# Editing a nanobody against a putative endonuclease

The target was a putative endonuclease, possibly a single domain of it: MTRINVVPTTELTNKHLMAEYRELPRIFTEVKKKVINGISVNDLTQPEHYKMGQGHVMFFMSRCGWLIHRYVMLHDELIRRGYSLNDEMYTSIVNGVNDIPMEFMDWYEPTDSAMTINRARITDRLNN

The starting binder was a nanobody of 125 residues: QVQLVESGGGVVQTGDSLMLSCTVSGHISSRATIGWFRQTPRKQREFVAAIFLSPDIPIYGNSVKGRFTVSRDNAKNMVYLRMNSLKPEDTAVYFCAVALGYSDLLYSAELWDYWGQGTQVTVSS

The two are predicted to dock like this:
Amino acid sequence: MTRINVVPTTELTNKHLMAEYRELPRIFTEVKKKVINGISVNDLTQPEHYKMGQGHVMFFMSRCGWLIHRYVMLHDELIRRGYSLNDEMYTSIVNGVNDIPMEFMDWYEPTDSAMTINRARITDRLNN
Amino acid sequence: QVQLVESGGGVVQTGDSLMLSCTVSGHISSRATIGWFRQTPRKQREFVAAIFLSPDIPIYGNSVKGRFTVSRDNAKNMVYLRMNSLKPEDTAVYFCAVALGYSDLLYSAELWDYWGQGTQVTVSS
């Protein structure tokens, strides 16, 4: 299950940080499949706002410009925490973004509401 | 200290192309963001486009996506804004700016650290 956090990477536990780093590129793969199948960004049924559950991944499929920025932030925070990461995989994912059409490369700026939703979910996961 | 100098502004006709340049001098991190804003009188600066320096990823504002291209030349410490299919509403003073660090808030002009003096672009009907 792919979950994208919108809070600063420094707020994440090691487990959540690593999970997001490993899972985020799956969205690039799904976007590329849609492009190969002739699906444009206008064909997406996207929620208007960041949300958990159904539509969570769909919300991000047009926002790959932000997603690649997020991926780099996750990478850098993991390095700062002392992890050894696969450089070839990182470089492949970053370069692979060049295959994504510009219509899917929108920017996104998380709102306070989105961060509140995300922090609440993170707290639920830590308590369970 | 970082200094930015824009060039290439001028008066053009609707439908024309124009290329702006920004020379960046001083020391900046490889994770910096360089971008372009524009401003008309009595309005706030509007985000136009940006490029992350590593990785080299362009981001565009919705009003210019598909018409403008941001790029850079690392060897010359220059960033470019190629503006195609210009419209009268593109008339503005265009500013080059730098955000230190890997910026995640591109639309908020007040969060950008260094600014150029601006160059006027005027698009006649």
């Amino acid at each position: 299950m792919t979950r994208i956090n919108v809070v600063p990477t420094t707020e994440l536990t090691n487990k959540h940080l690593m999970a997001e780093y490993r899972e985020l590129p799956r969205i690039f793969t799904e976007v590329k499949k849609k492009v190969i199948n002739g699906i444009s960004v206008n064909d997406l049924t996207q929620p208007e706002h960041y949300k958990m559950g159904q539509g969570h991944v769909m919300f991000f499929m047009s926002r790959c410009g932000w997603l690649i920025h997020r991926y780099v932030m996750l990478h850098d925070e993991l390095i700062r925490r002392g992890y050894s990461l696969n450089d070839e995989m990182y470089t492949s994912i970053v370069n692979g973004v060049n295959d994504i059409p510009m219509e899917f490369m929108d920017w996104y700026e998380p709102t306070d509401s989105a961060m509140t939703i995300n922090r609440a979910r993170i707290t639920d996961r830590l308590n369970n | 200290q970082v200094q930015l100098v824009e060039s290439g502004g001028g008066v053009v006709q609707t439908g024309d192309s124009l290329m702006l340049s920004c020379t960046v001098s001083g020391h900046i991190s490889s994770r910096a963001t360089i971008g372009w804003f524009r401003q008309t009188p009595r309005k706030q600066r509007e985000f136009v486009a940006a490029i992350f320096l590593s990785p080299d990823i362009p981001i565009y504002g919705n009003s210019v996506k598909g018409r403008f291209t941001v790029s850079r030349d690392n060897a010359k410490n220059m960033v470019y804004l190629r503006m195609n299919s210009l419209k009268p509403e593109d008339t503005a003073v265009y500013f080059c700016a730098v955000a230190l660090g890997y910026s995640d808030l591109l639309y908020s002009a007040e969060l950008w650290d260094y600014w150029g003096q601006g160059t006027q672009v005027t698009v006649s009907s």

All structures and binding effects here were computed, not measured in a laboratory. Numbering is sequential along each chain, without an antibody scheme.

In the starting model, the binder's CDR2 and CDR3 lay against a target helix carrying I68, H69, V72 and M73, and reached the target's loop residues W107 and E109. Binder R31 in CDR1 formed a salt bridge with target D76, as did framework K65 with target D106. Edits always refer to the binder, and each mutant was compared with its parent, the best design so far.

## 1. L53S+I57L+Y102L

In CDR2, L53 had no steady contact and I57 touched target I68, while Y102 in CDR3 covered target H69, V72 and M73. Predicted target engagement fell sharply. L57 kept I68, but L102 held only M73, and binder P55 left V72. Thinner coverage of the helix may have contributed.

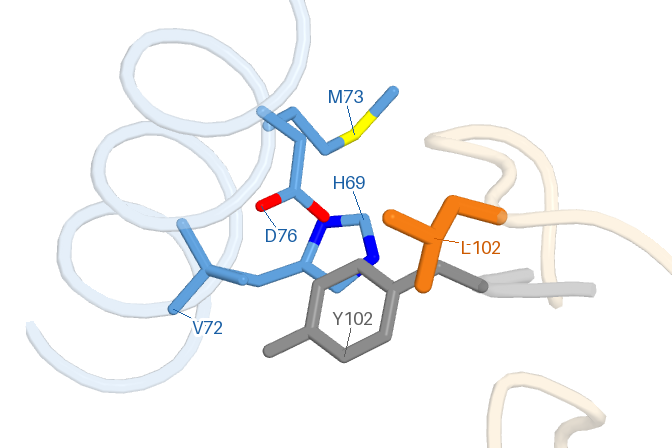
Y102L beside target H69, V72, M73 and D76, with the old side chain gray, the new one orange and the target blue. Dashes in these pictures mark polar contacts in a single prediction; some don't hold up in repeat predictions, and the text doesn't count them.

## 2. Y102L+S108R+L111E

Y102 again started on the target helix, while S108 and L111, also in CDR3, had no steady contacts. With these edits, predicted affinity increased, and the mutant became the parent. L102 met target M73 and D76, and neither new charge found a steady partner. The pose shifted, bringing binder F47 onto target W107, F52 onto V72 and I57 onto V94. This reseating may explain the gain, though no edit was isolated.

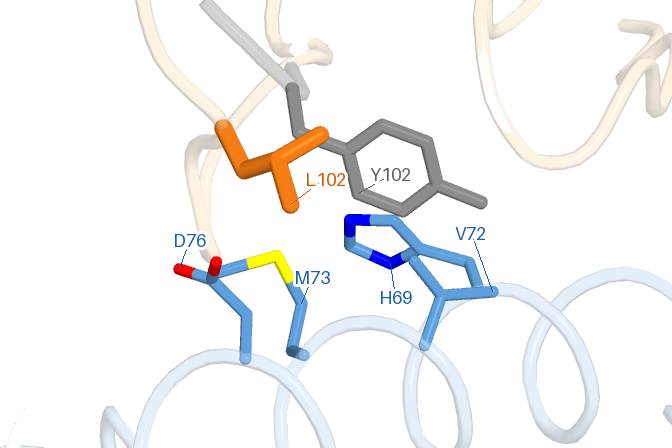
Y102L with target H69, V72, M73 and D76.

## 3. F52M+P55L+Y107A

In CDR2, F52 touched target H69 and V72, and P55 touched V72 and V94. Y107 in CDR3 lay against target W107, E109 and P110. The computed verdict was strongly detrimental. M52 and L55 kept their partners, but A107 retained only E109. Losing the broad aromatic ring, or proline's hold on loop shape, could have been responsible.

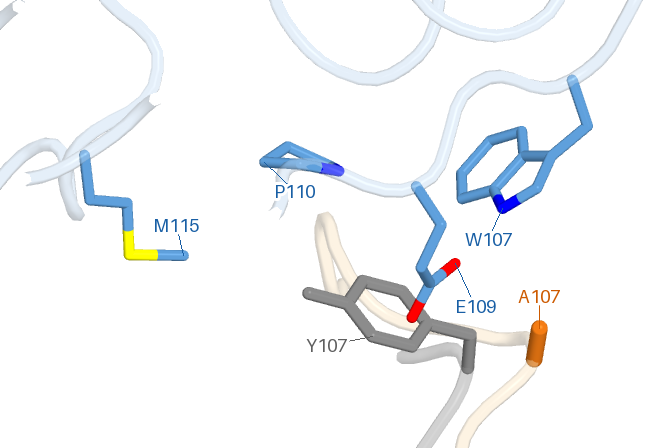
Y107A with target W107, E109, P110 and M115.

## 4. F52G+L53S+I57L

F52 rested on target H69 and V72, I57 rested on I68 and V94, and L53 lacked a partner. This mutant was expected to bind far more weakly. G52 made no steady contact, and L57 kept only I68. Glycine probably left a gap over the helix, although L53S, shared with mutant 1, was also suspect.

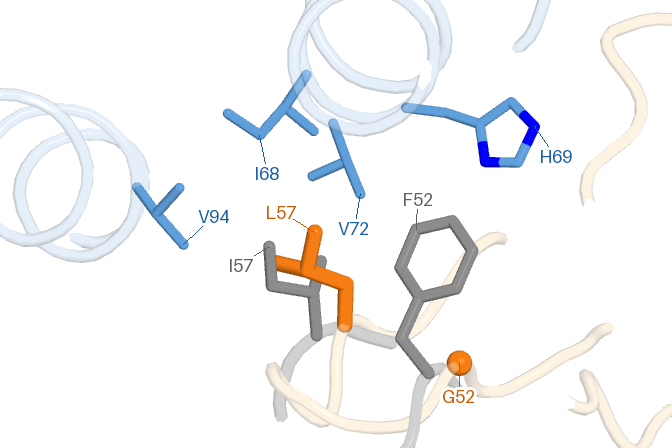
I57L and F52G with target I68, H69, V72 and V94.

## 5. F52L+L102V+D104Q

F52 touched target H69 and V72, and L102 touched M73 and D76. D104 in CDR3 lay against target P8 and M73, hydrogen-bonded to T9 and formed a salt bridge with R70. The set was judged likely to harm binding badly. L52 kept its partners, and V102 traded D76 for H69. Neutral Q104 left T9 for V6 and W66 and only hydrogen-bonded to R70, so the missing charge was a plausible cause.

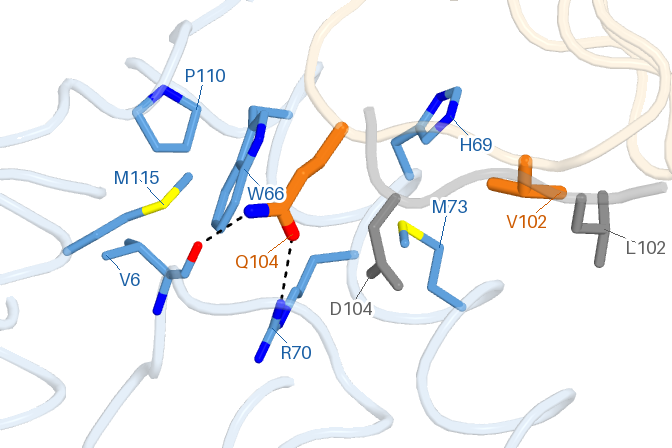
D104Q and L102V with target V6, W66, H69, R70 and M73.

## 6. F52L+I57L+G101E

F52 and I57 covered the target's H69, V72, I68 and V94, while G101 in CDR3 had no steady contact. These edits strengthened the modelled interaction and were carried forward. L52 kept H69 and V72, L57 held only I68, and E101 found no steady partner. The contacts did not explain the gain, but both leucines were evidently acceptable here despite appearing in weaker mutants.

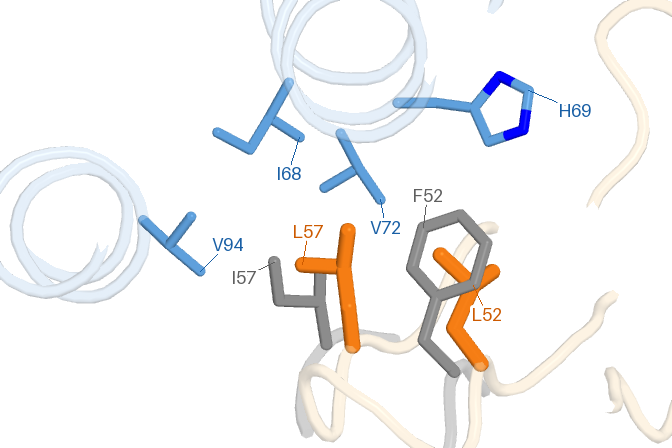
F52L and I57L with target I68, H69, V72 and V94.

## 7. L57Y+I59W+L106I

L57 touched target I68, while I59 in CDR2 and L106 in CDR3 both met target H69 and W107. Predicted engagement was greatly reduced. The new residues kept those partners, but binder L52 lost H69 and V72, and P55 lost V72. The bulky aromatics may have propped CDR2 off the helix.

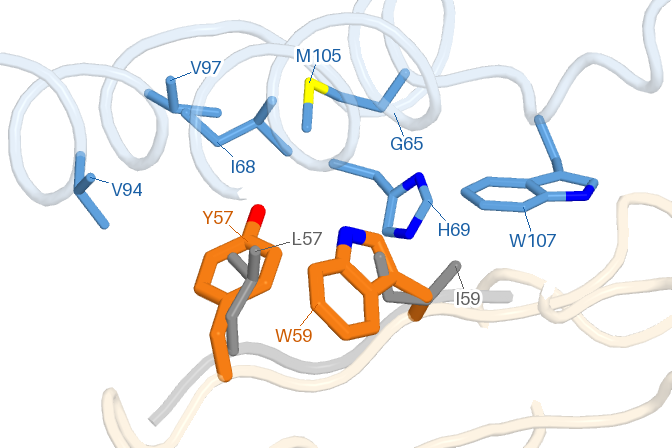
I59W and L57Y with target G65, I68, H69, V94 and W107.

## 8. L102S+S103T+R108P

In CDR3, L102 touched target M73 and D76, S103 hydrogen-bonded through its backbone to H69, and R108 grazed M115. Affinity was predicted to stay about level, and the parent was retained. S102 kept M73, T103 kept the backbone bond, and P108 brushed E109. Binder R31 lost its salt bridge, perhaps offset by binder L105 settling against target E109, P110 and M115.

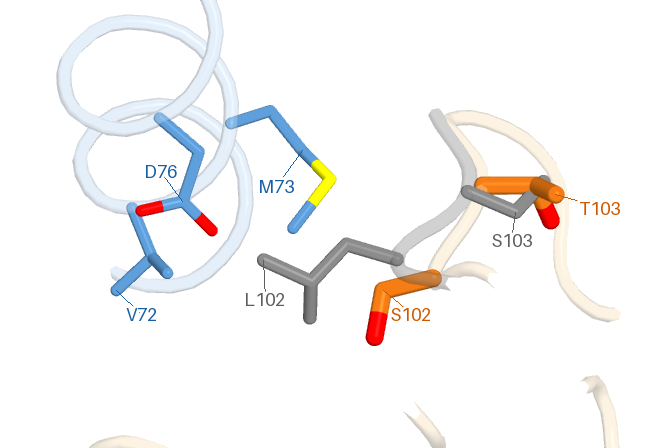
L102S and S103T with target V72, M73 and D76.

## 9. S103D+D104E+R108F

S103 bonded to target H69, D104 held T9 and R70, and R108 skimmed M115. The modelled verdict was detrimental. D103 and E104 preserved the polar bonds and F108 met target E109, but binder F47 left target W107. Adjacent acids or the longer glutamate may have strained the loop.

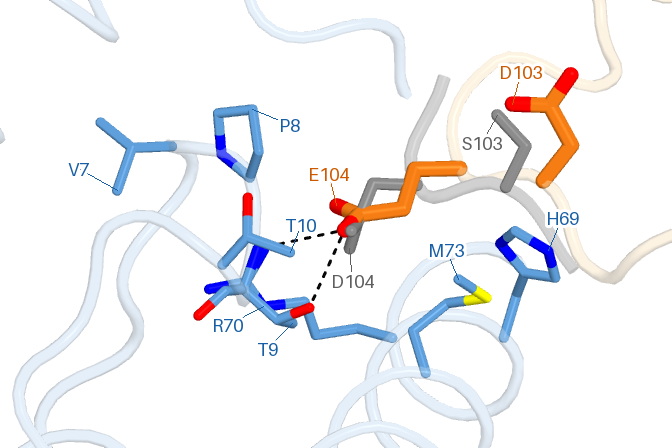
D104E and S103D with target P8, T9, H69, R70 and M73.

## 10. R31Q+S103I+D104A

R31 paired with target D76 near the like-charged R80, S103 bonded to H69, and D104 engaged T9 and R70. Much weaker binding was expected of this mutant. I103 kept its backbone bond, but Q31 only grazed D76, and A104 lost T9 and R70. As in mutant 5, removing the acid probably mattered.

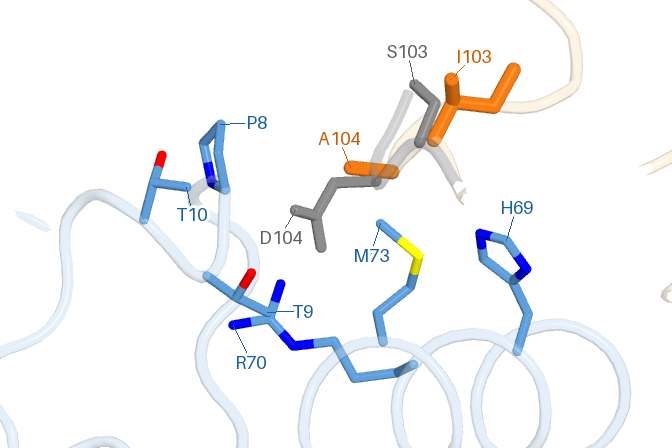
D104A and S103I with target P8, T9, H69, R70 and M73.

## 11. R31P+L52Q+L106V

R31 paired with target D76, L52 touched H69 and V72, and L106 touched H69 and W107. The combination was predicted to be detrimental to binding. P31 lost contact, V106 kept its partners, and Q52 hydrogen-bonded to H69. Both Q52 and binder P55 were off V72, suggesting that a polar amide suited this hydrophobic spot poorly.

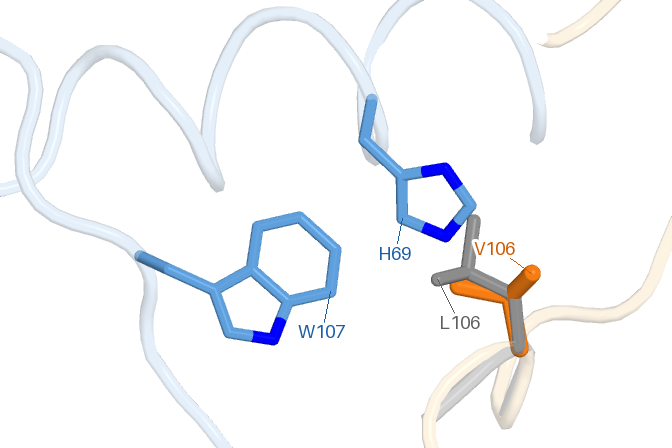
L106V with target H69 and W107.

## 12. R31Y+L102G+L106I

R31 and L102 both met target D76, L102 also touched M73, and L106 lay on H69 and W107. The modelled interaction was essentially unchanged, so the parent stayed. Y31 rested against D76, G102 had no steady contact, and I106 kept its partners. Neither the salt bridge at 31 nor a side chain at 102 appeared essential.

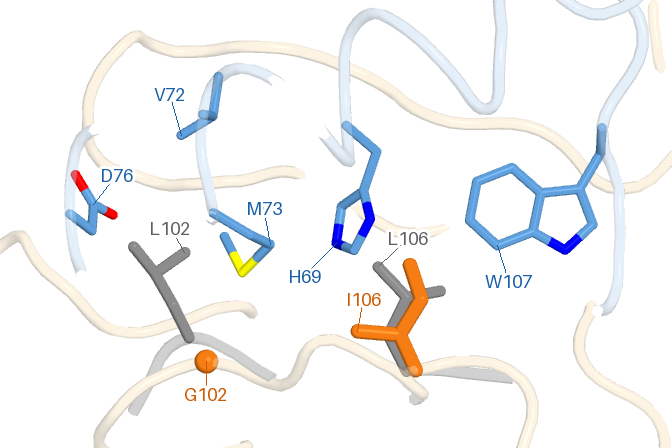
L106I and L102G with target H69, V72, M73, D76 and W107.

## 13. P55S+L106F+R108N

P55 touched target V72 and V94, L106 touched H69 and W107, and R108 grazed M115. Computed engagement dropped steeply. S55 merely brushed V94, F106 kept its partners, and N108 made no steady contact. Binder F47 left target W107, and binder Y107 left P110. Lost hydrophobic cover at 55 or crowding at 106 could account for this.

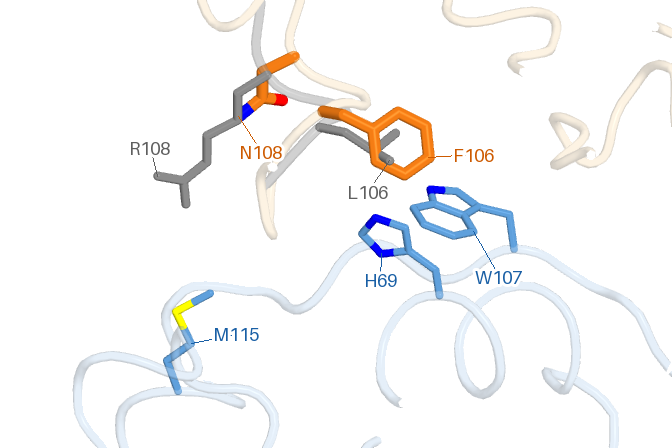
L106F and R108N with target H69, W107 and M115.

## 14. L57I+I59V+L105I

L57 touched target I68, I59 touched H69 and W107, and L105 in CDR3 touched P8. With these conservative edits, predicted affinity decreased. I57 regained V94, but the shorter V59 lost H69, and I105 lost P8. Side-chain reach and branching seemed to matter alongside hydrophobicity.

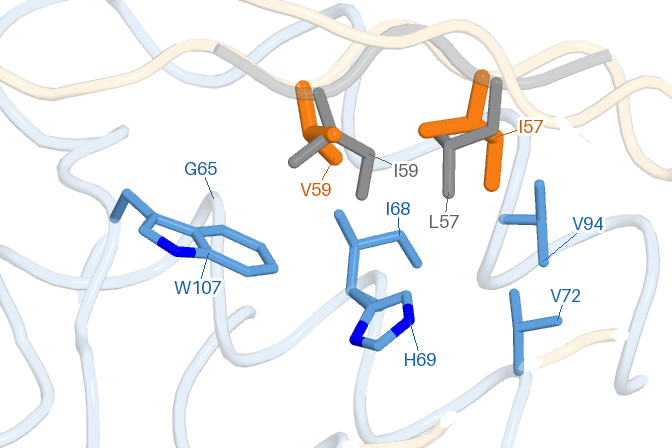
I59V and L57I with target G65, I68, H69, V94 and W107.

## 15. R31K+L57N+S103N

R31 paired with target D76, L57 rested on I68, and S103 bonded to H69. The predicted effect on binding was severely detrimental. K31 kept the salt bridge and N103 the backbone bond, while N57 scarcely reached I68. A polar group facing that isoleucine was a likely cost, though the larger residue at 103 may have contributed.

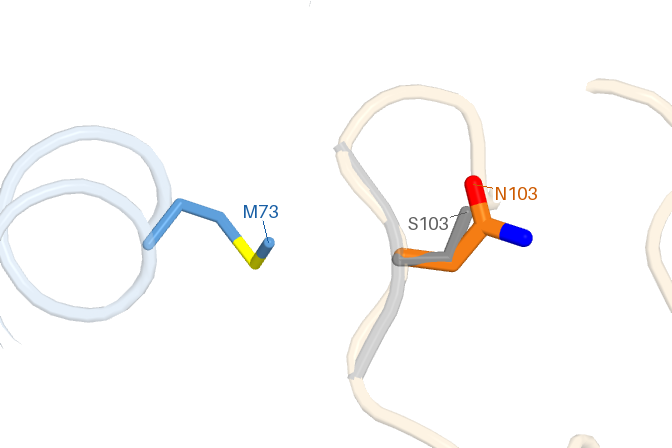
S103N with target M73.

## The resulting design

Mutant 6 was the best overall, carrying F52L+I57L+G101E+Y102L+S108R+L111E. It was predicted to bind far better than the start, with a confidently modelled interface.

Its sequence was: QVQLVESGGGVVQTGDSLMLSCTVSGHISSRATIGWFRQTPRKQREFVAAILLSPDLPIYGNSVKGRFTVSRDNAKNMVYLRMNSLKPEDTAVYFCAVALELSDLLYRAEEWDYWGQGTQVTVSS

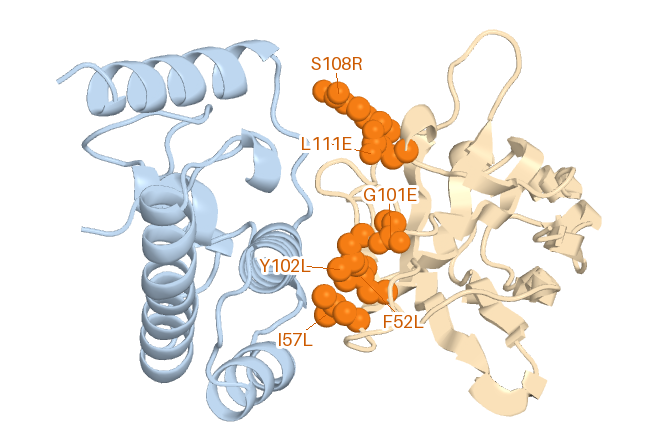
The whole final complex, with the target pale blue, the binder pale orange and side chains that differ from the start as orange spheres.

## What the predictions favored

Because edits came in groups, these preferences are inferences. The target's I68, H69, V72 and V94 favored moderately sized hydrophobic partners, supplied by binder L52, P55, L57 and I59. Target W107 was covered by binder F47, I59, L106 and Y107, and framework N62 and K65 added polar bonds to the same loop. Target T9 and R70 favored a short acid, binder D104, with L105 beside it on P8. At binder 103, which bonded to H69 through its backbone, small serine or threonine fared best.

Binder positions 31, 102 and 108 appeared more tolerant. The predictions argued against glycine or polar residues on the hydrophobic face of CDR2, large aromatics at 57, 59 or 106, and removal of the charge at 104 or the ring at 107.